# Fitting an antibody Fv to a DUF493 protein

The target is a DUF493 domain-containing protein from Campylobacterota, possibly one domain of it: MGCNNRSAVVQMEEEYMTLIIEYKDKEDRAVICDEIGKVEEEFGVHPEVMHKRNPNGGGSFTIEFADEIYVHSRIPGEFIEKVLNDLEIEQCDER

The starting antibody Fv: VH: EVQLVESGGGLIQPGGSLRLSCAASGLTGKNYAMSWVRQAPGKGLEWVSVIMYISSTDYADSVKGRFTISRDNSKNTLYLQMNSLRAEDTAVYYCARGERLGSSWGQGTLVTVSS VL: DIQMTQSPSSLSASVGDRVTITCQASQDIDLGINWYQQKPGKAPKLLIYDDIKRYTGVPSRFSGSGSGTDFTFTISSLQPEDIATYYCQQTDSFPYTFGQGTRLEIK

The site centres on the target's strands, around Glu48 to Arg53 and Glu64 to Ala66, and extends to a helix bearing Arg29 and Cys33. Binder residues are marked HC (heavy chain) or LC (light chain) and numbered sequentially along each chain; unmarked residues are the target's.

All structures and binding effects here come from prediction, not measurement. Each round modifies the incumbent, the best design so far, and is judged against it.

## Round 1

HC Asp58 forms a salt bridge with Lys52, and HC Arg100 grazes Val49. After HC Asp58Pro and HC Arg100Asn, does predicted binding go down?

Result: Yes, it goes down. No reliable pose emerges. Proline may distort the CDR-H2 backbone, but the two effects cannot be separated.

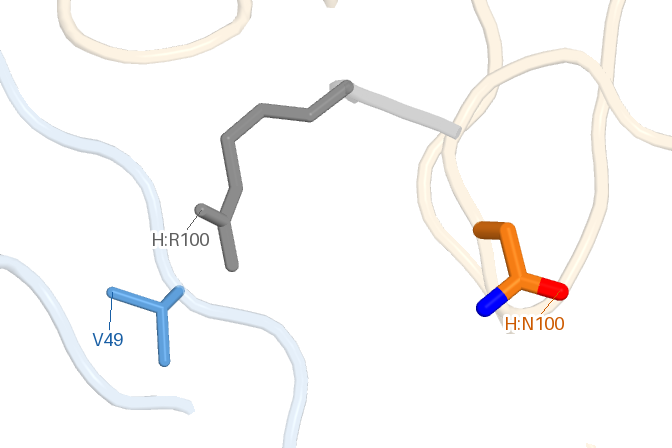
HC Arg100Asn near Val49, overlaid on the earlier design's pose, with the old side chain gray, the new one orange and the target blue. Here and below, any dashes link polar atoms that lie close in one sampled model; the text counts only contacts that most of the models share.

## Round 2

LC Asp92 makes a backbone hydrogen bond to His51 and a salt bridge with Arg53. What is the expected effect of LC Asp92Asn?

Result: It is expected to diminish binding. The variant cannot be placed confidently, but since asparagine keeps the shape and drops the charge, the pairing with Arg53 probably matters.

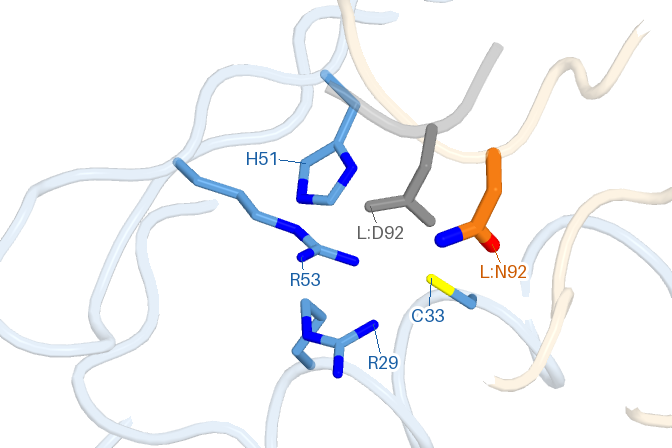
LC Asp92Asn with Arg29, Cys33, His51 and Arg53.

## Round 3

HC Asn31 brushes Ala66 and Asp67, while HC Met52 lies against Glu48, Met50 and Glu64. Are HC Asn31Arg and HC Met52Tyr tolerated without loss of predicted affinity?

Result: No, predicted affinity is lost. The new contacts are uncertain; either larger side chain could crowd the interface.

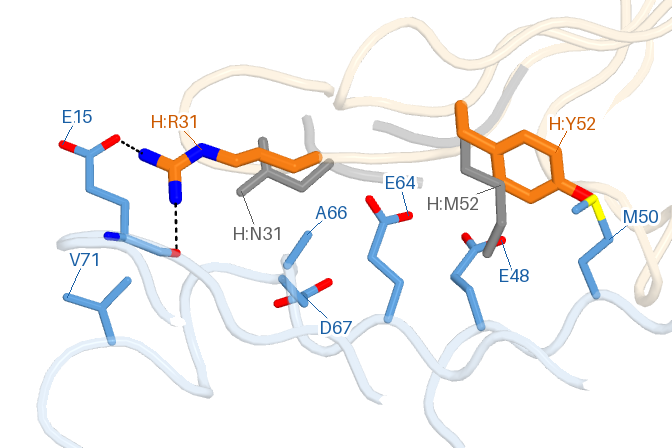
HC Asn31Arg and HC Met52Tyr with Glu48, Met50, Glu64, Ala66 and Asp67.

## Round 4

LC Ser93 rests against His51 and Arg53, and HC Met52 against Glu48, Met50 and Glu64. Does HC Met52Tyr with LC Ser93Tyr strengthen modelled binding?

Result: No, modelled binding gets far weaker. There is no dependable pose to inspect, though two added rings may exceed the room along the strands.

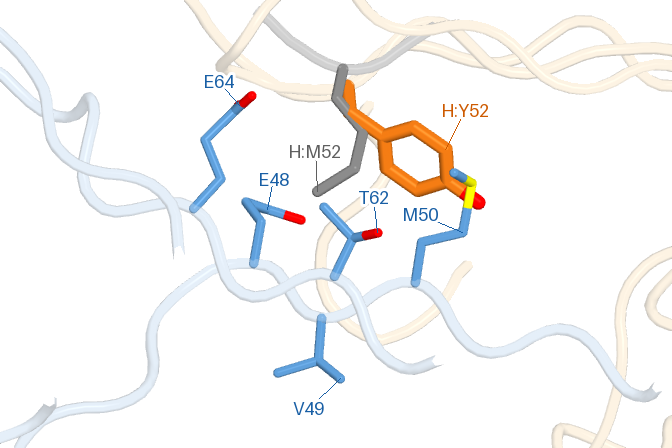
HC Met52Tyr, overlaid on the earlier design's pose, near Glu48, Met50 and Glu64.

## Round 5

LC Asp92 holds His51 through a backbone hydrogen bond and Arg53 through its charge. After LC Asp92Pro, does predicted binding fall?

Result: Yes, it falls, and the pose is uncertain. Proline lacks the negative charge, as asparagine does, and may also bend CDR-L3 out of position.

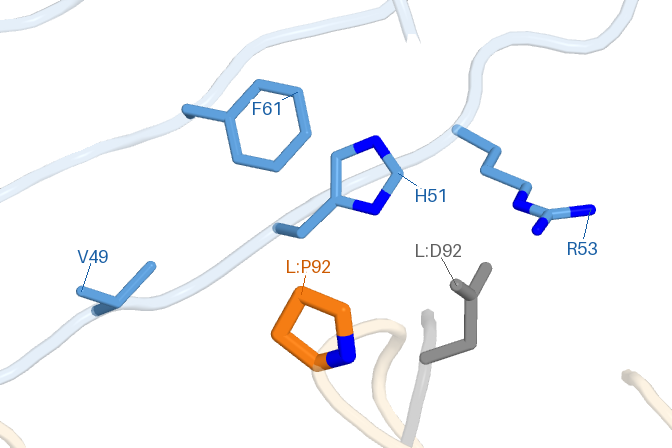
LC Asp92Pro with Val49, His51, Arg53 and Phe61.

## Round 6

LC Tyr96 lightly touches Val49, Met50 and His51, and HC Met52 also meets Met50. What is the expected effect of HC Met52Tyr with LC Tyr96Val?

Result: The pair is expected to diminish binding, with no trustworthy pose. All three variants containing HC Met52Tyr fare worse, suggesting that flexible methionine fits better, although none tests that change alone.

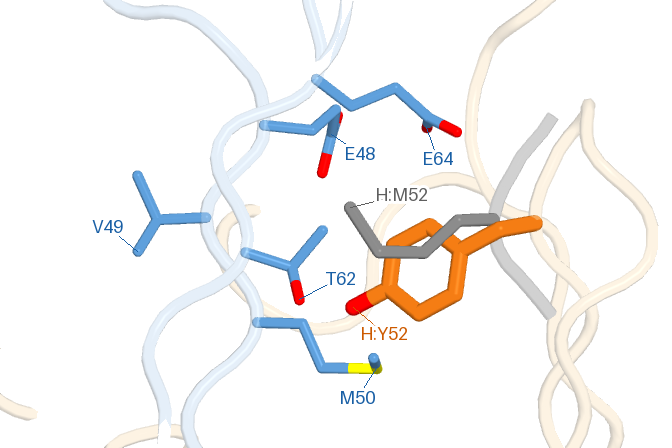
HC Met52Tyr with Glu48, Val49, Met50, Thr62 and Glu64.

## Round 7

LC Asp30, in CDR-L1, forms a salt bridge with Arg29. Is LC Asp30Tyr tolerated without loss of predicted affinity?

Result: Yes, predicted affinity even improves, and the change is kept. The tyrosine lies against Arg29, Ala30 and Cys33, while LC Ser93 gains a hydrogen bond to Arg53. Covering the helix with a ring seems worth more than the charge pair.

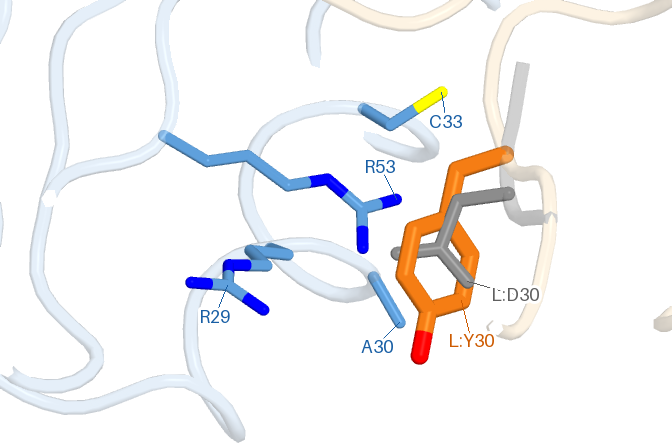
LC Asp30Tyr with Arg29, Ala30, Cys33 and Arg53.

## Round 8

In CDR-H2, HC Tyr53 touches Ala66, HC Ile54 touches Tyr16 and Glu64, and both make backbone hydrogen bonds to Glu64. Do HC Tyr53Ile and HC Ile54Ser strengthen modelled binding?

Result: Yes, they strengthen it, and both join the incumbent. The backbone bonds persist. HC Ile53 nestles among Tyr16, Glu48, Glu64 and Ala66, while HC Ser54 still touches Tyr16 and adds a hydrogen bond to Glu64.

Nearby, HC Lys30 pairs with Glu15, and HC Asn31 trades a bond to the Ala66 backbone for one to Glu68 plus contact with Ile69. Broader packing and a hydroxyl suited to the carboxylate may both contribute.

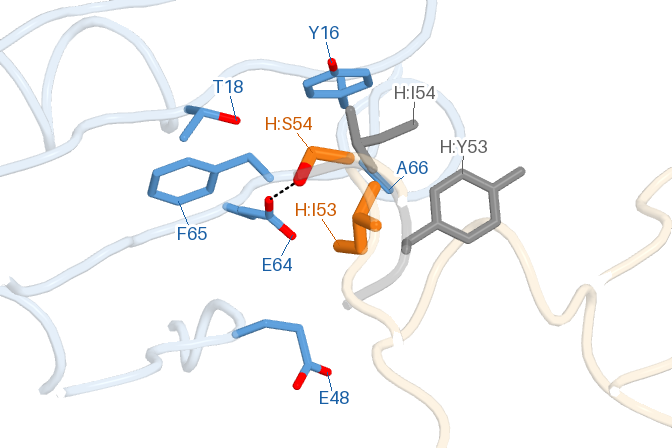
HC Tyr53Ile and HC Ile54Ser with Tyr16, Glu48, Glu64 and Ala66.

## Round 9

In this incumbent, HC Arg100 forms a salt bridge with Glu40 and touches Val49; LC Gln27 hydrogen-bonds to Arg53. After HC Arg100Val and LC Gln27Leu, does predicted binding go down?

Result: No, it stays about level, and the incumbent stands. The valine makes no lasting contact and the leucine only skims Arg53, so the lost interactions apparently contribute little.

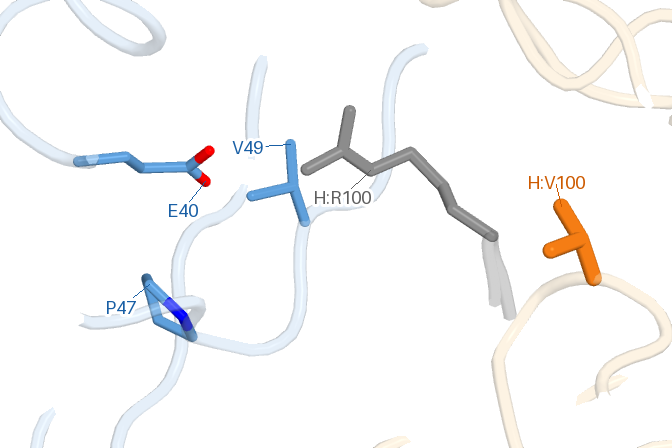
HC Arg100Val with Glu40, Pro47 and Val49.

## Round 10

HC Asn31 touches Ala66 and Ile69 and hydrogen-bonds to Glu68, while LC Lys53 forms a salt bridge with Glu41. What is the expected effect of HC Asn31Asp with LC Lys53Met?

Result: They are expected to diminish binding greatly. The aspartate keeps its packing but puts a negative charge beside Glu68, and the methionine has no steady partner. Repulsion and the lost bridge plausibly outweigh new contacts from HC Tyr32 to Ile69 and HC Glu99 to Glu48.

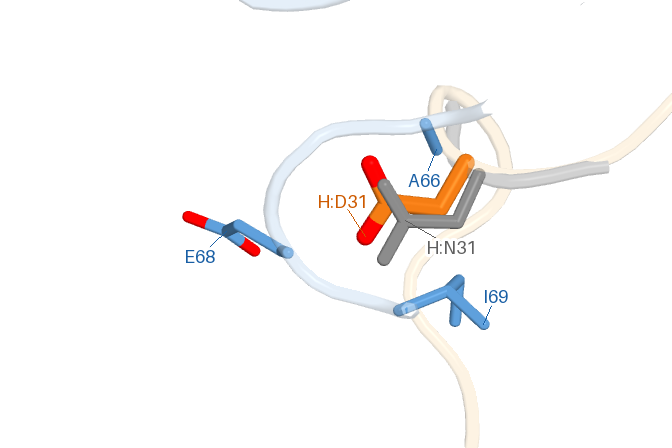
HC Asn31Asp with Ala66, Glu68 and Ile69.

## Round 11

HC Asp58 pairs with Lys52. HC Glu99, in CDR-H3, touches Val49, hydrogen-bonds to its backbone and sits near Glu48. Are HC Asp58Tyr and HC Glu99Asn tolerated without loss of predicted affinity?

Result: Yes, predicted affinity even improves, and both are carried forward. HC Tyr58 covers Met50 and Lys52, and HC Asn99 keeps the bond to Val49 without a like charge near Glu48. HC Ala33 and HC Met52 gain contacts with Glu48, as does LC Tyr96 with Met50, though LC Lys53 loses its bridge. Added packing, relieved repulsion or both could explain the gain.

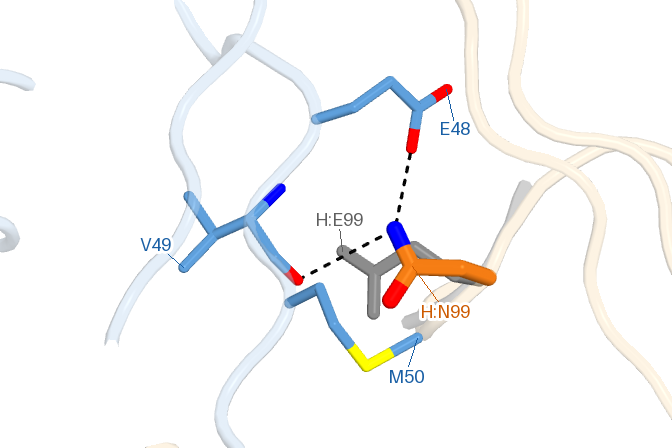
HC Glu99Asn with Glu48, Val49 and Met50.

## Round 12

HC Ala33, in CDR-H1, sits against Glu48 and makes a backbone hydrogen bond to it; HC Asn31 contacts Ala66, Glu68 and Ile69. Do HC Asn31Ser and HC Ala33Phe strengthen modelled binding?

Result: No, modelled binding gets weaker. The serine has no steady contact, the phenylalanine touches Glu48 without the hydrogen bond, and HC Met52 exchanges Glu48 for Thr62. New CDR-H3 contacts with Glu40 and His46 apparently cannot compensate.

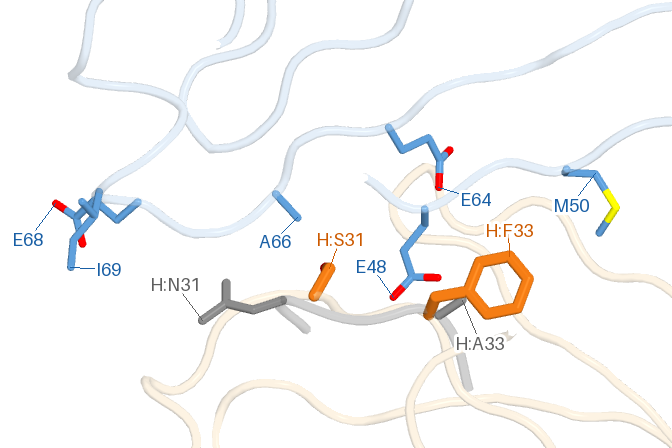
HC Asn31Ser and HC Ala33Phe with Glu48, Ala66, Glu68 and Ile69.

## Round 13

HC Ala33 offers Glu48 close packing and a backbone hydrogen bond. After HC Ala33Phe alone, does predicted binding drop?

Result: Yes, it drops. The ring reaches Glu48 and Met50, and salt bridges to Glu40 and Glu41 return, but the backbone bond disappears and HC Asn31 loses Ala66, Glu68 and Ile69. The bulk probably displaces CDR-H1.

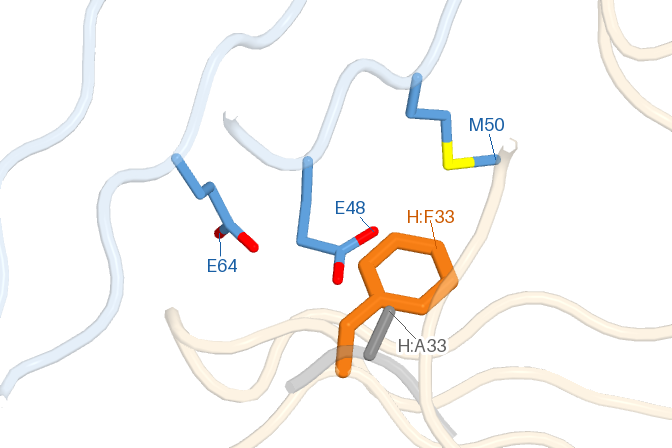
HC Ala33Phe with Glu48, Met50 and Glu64.

## Round 14

LC Ser93 lies against His51 and Arg53, and HC Ala33 against Glu48. What is the expected effect of HC Ala33Phe with LC Ser93Asn?

Result: They are expected to diminish binding sharply. The CDR-H1 losses recur, while LC Asn93 touches Arg53 and bonds to its backbone but leaves His51. The drop exceeds that for HC Ala33Phe alone, suggesting that serine fits better, at least in this combination.

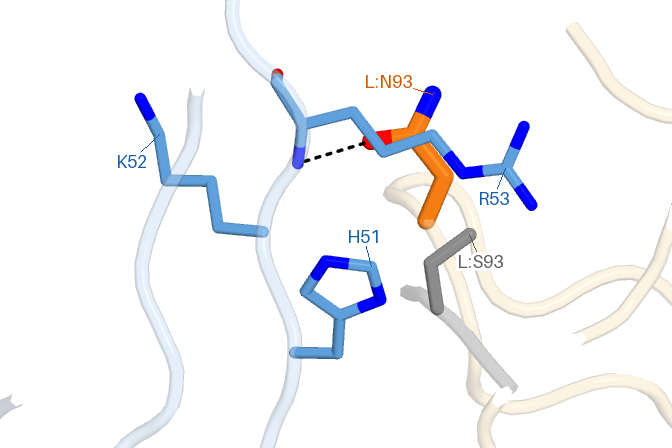
LC Ser93Asn with His51, Lys52 and Arg53.

## Round 15

HC Asn31 contacts Ala66, Glu68 and Ile69, whereas HC Tyr32 only grazes Glu48 and Ile69. Are HC Asn31Ser and HC Tyr32His tolerated without loss of predicted affinity?

Result: Yes, predicted affinity is about unchanged, and the incumbent stays. The serine retains Ile69, and the histidine remains peripheral. A new bond from HC Thr28 to Glu68 may offset the losses, which include HC Met52 against Glu48 and LC Leu31 against Phe61.

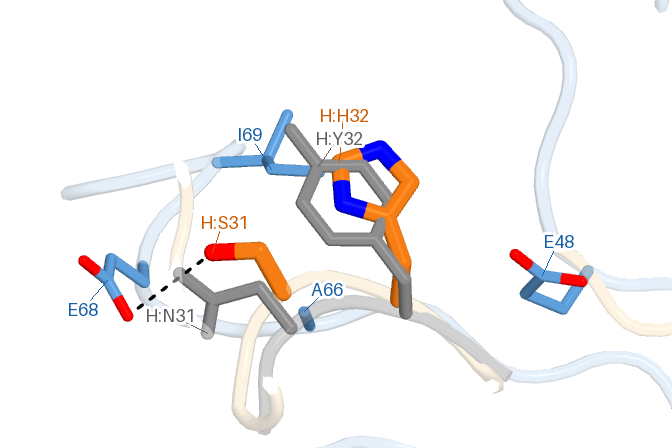
HC Asn31Ser and HC Tyr32His with Glu48, Ala66, Glu68 and Ile69.

## Which design comes out best?

The round 11 design combines LC Asp30Tyr, HC Tyr53Ile, HC Ile54Ser, HC Asp58Tyr and HC Glu99Asn. It is predicted to bind far better than the start, with a confidently modelled interface.

Its sequence: VH: EVQLVESGGGLIQPGGSLRLSCAASGLTGKNYAMSWVRQAPGKGLEWVSVIMISSSTYYADSVKGRFTISRDNSKNTLYLQMNSLRAEDTAVYYCARGNRLGSSWGQGTLVTVSS VL: DIQMTQSPSSLSASVGDRVTITCQASQDIYLGINWYQQKPGKAPKLLIYDDIKRYTGVPSRFSGSGSGTDFTFTISSLQPEDIATYYCQQTDSFPYTFGQGTRLEIK

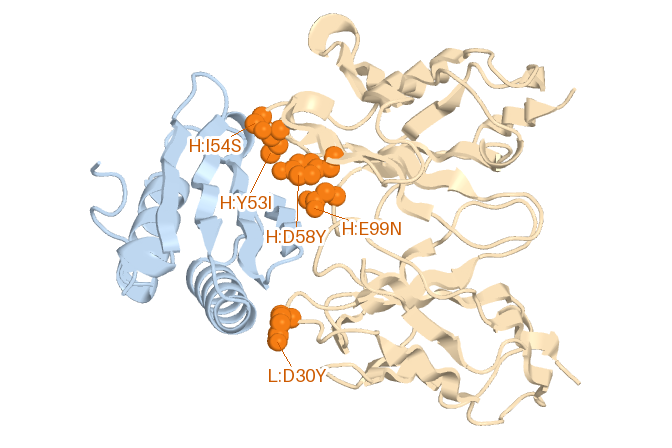
The final complex, with the target pale blue, the binder pale orange and side chains that differ from the start as orange spheres.

## What does this target want from a binder?

The predictions favor backbone hydrogen bonds to the strands, surrounded by close packing. On the light chain, LC Asp92 and LC Phe94 anchor His51, with the aspartate's charge matched to Arg53 and a small LC Ser93 between them. An aromatic LC Tyr30 suits the helix.

On the heavy chain, they favor a small HC Ala33 at Glu48, a flexible HC Met52 over Met50, and branched HC Ile53 paired with hydroxyl-bearing HC Ser54 at Glu64. Aromatic HC Tyr58 over Met50 and Lys52 does well together with neutral HC Asn99 at Val49, and a neutral, polar HC Asn31 suits Glu68.

They argue against negative charges beside Glu48 or Glu68, removing the charge of LC Asp92, and enlarging HC Ala33. Bulkier replacements for HC Met52 or LC Ser93 and proline at HC position 58 also look unfavorable, though that evidence comes only from paired changes.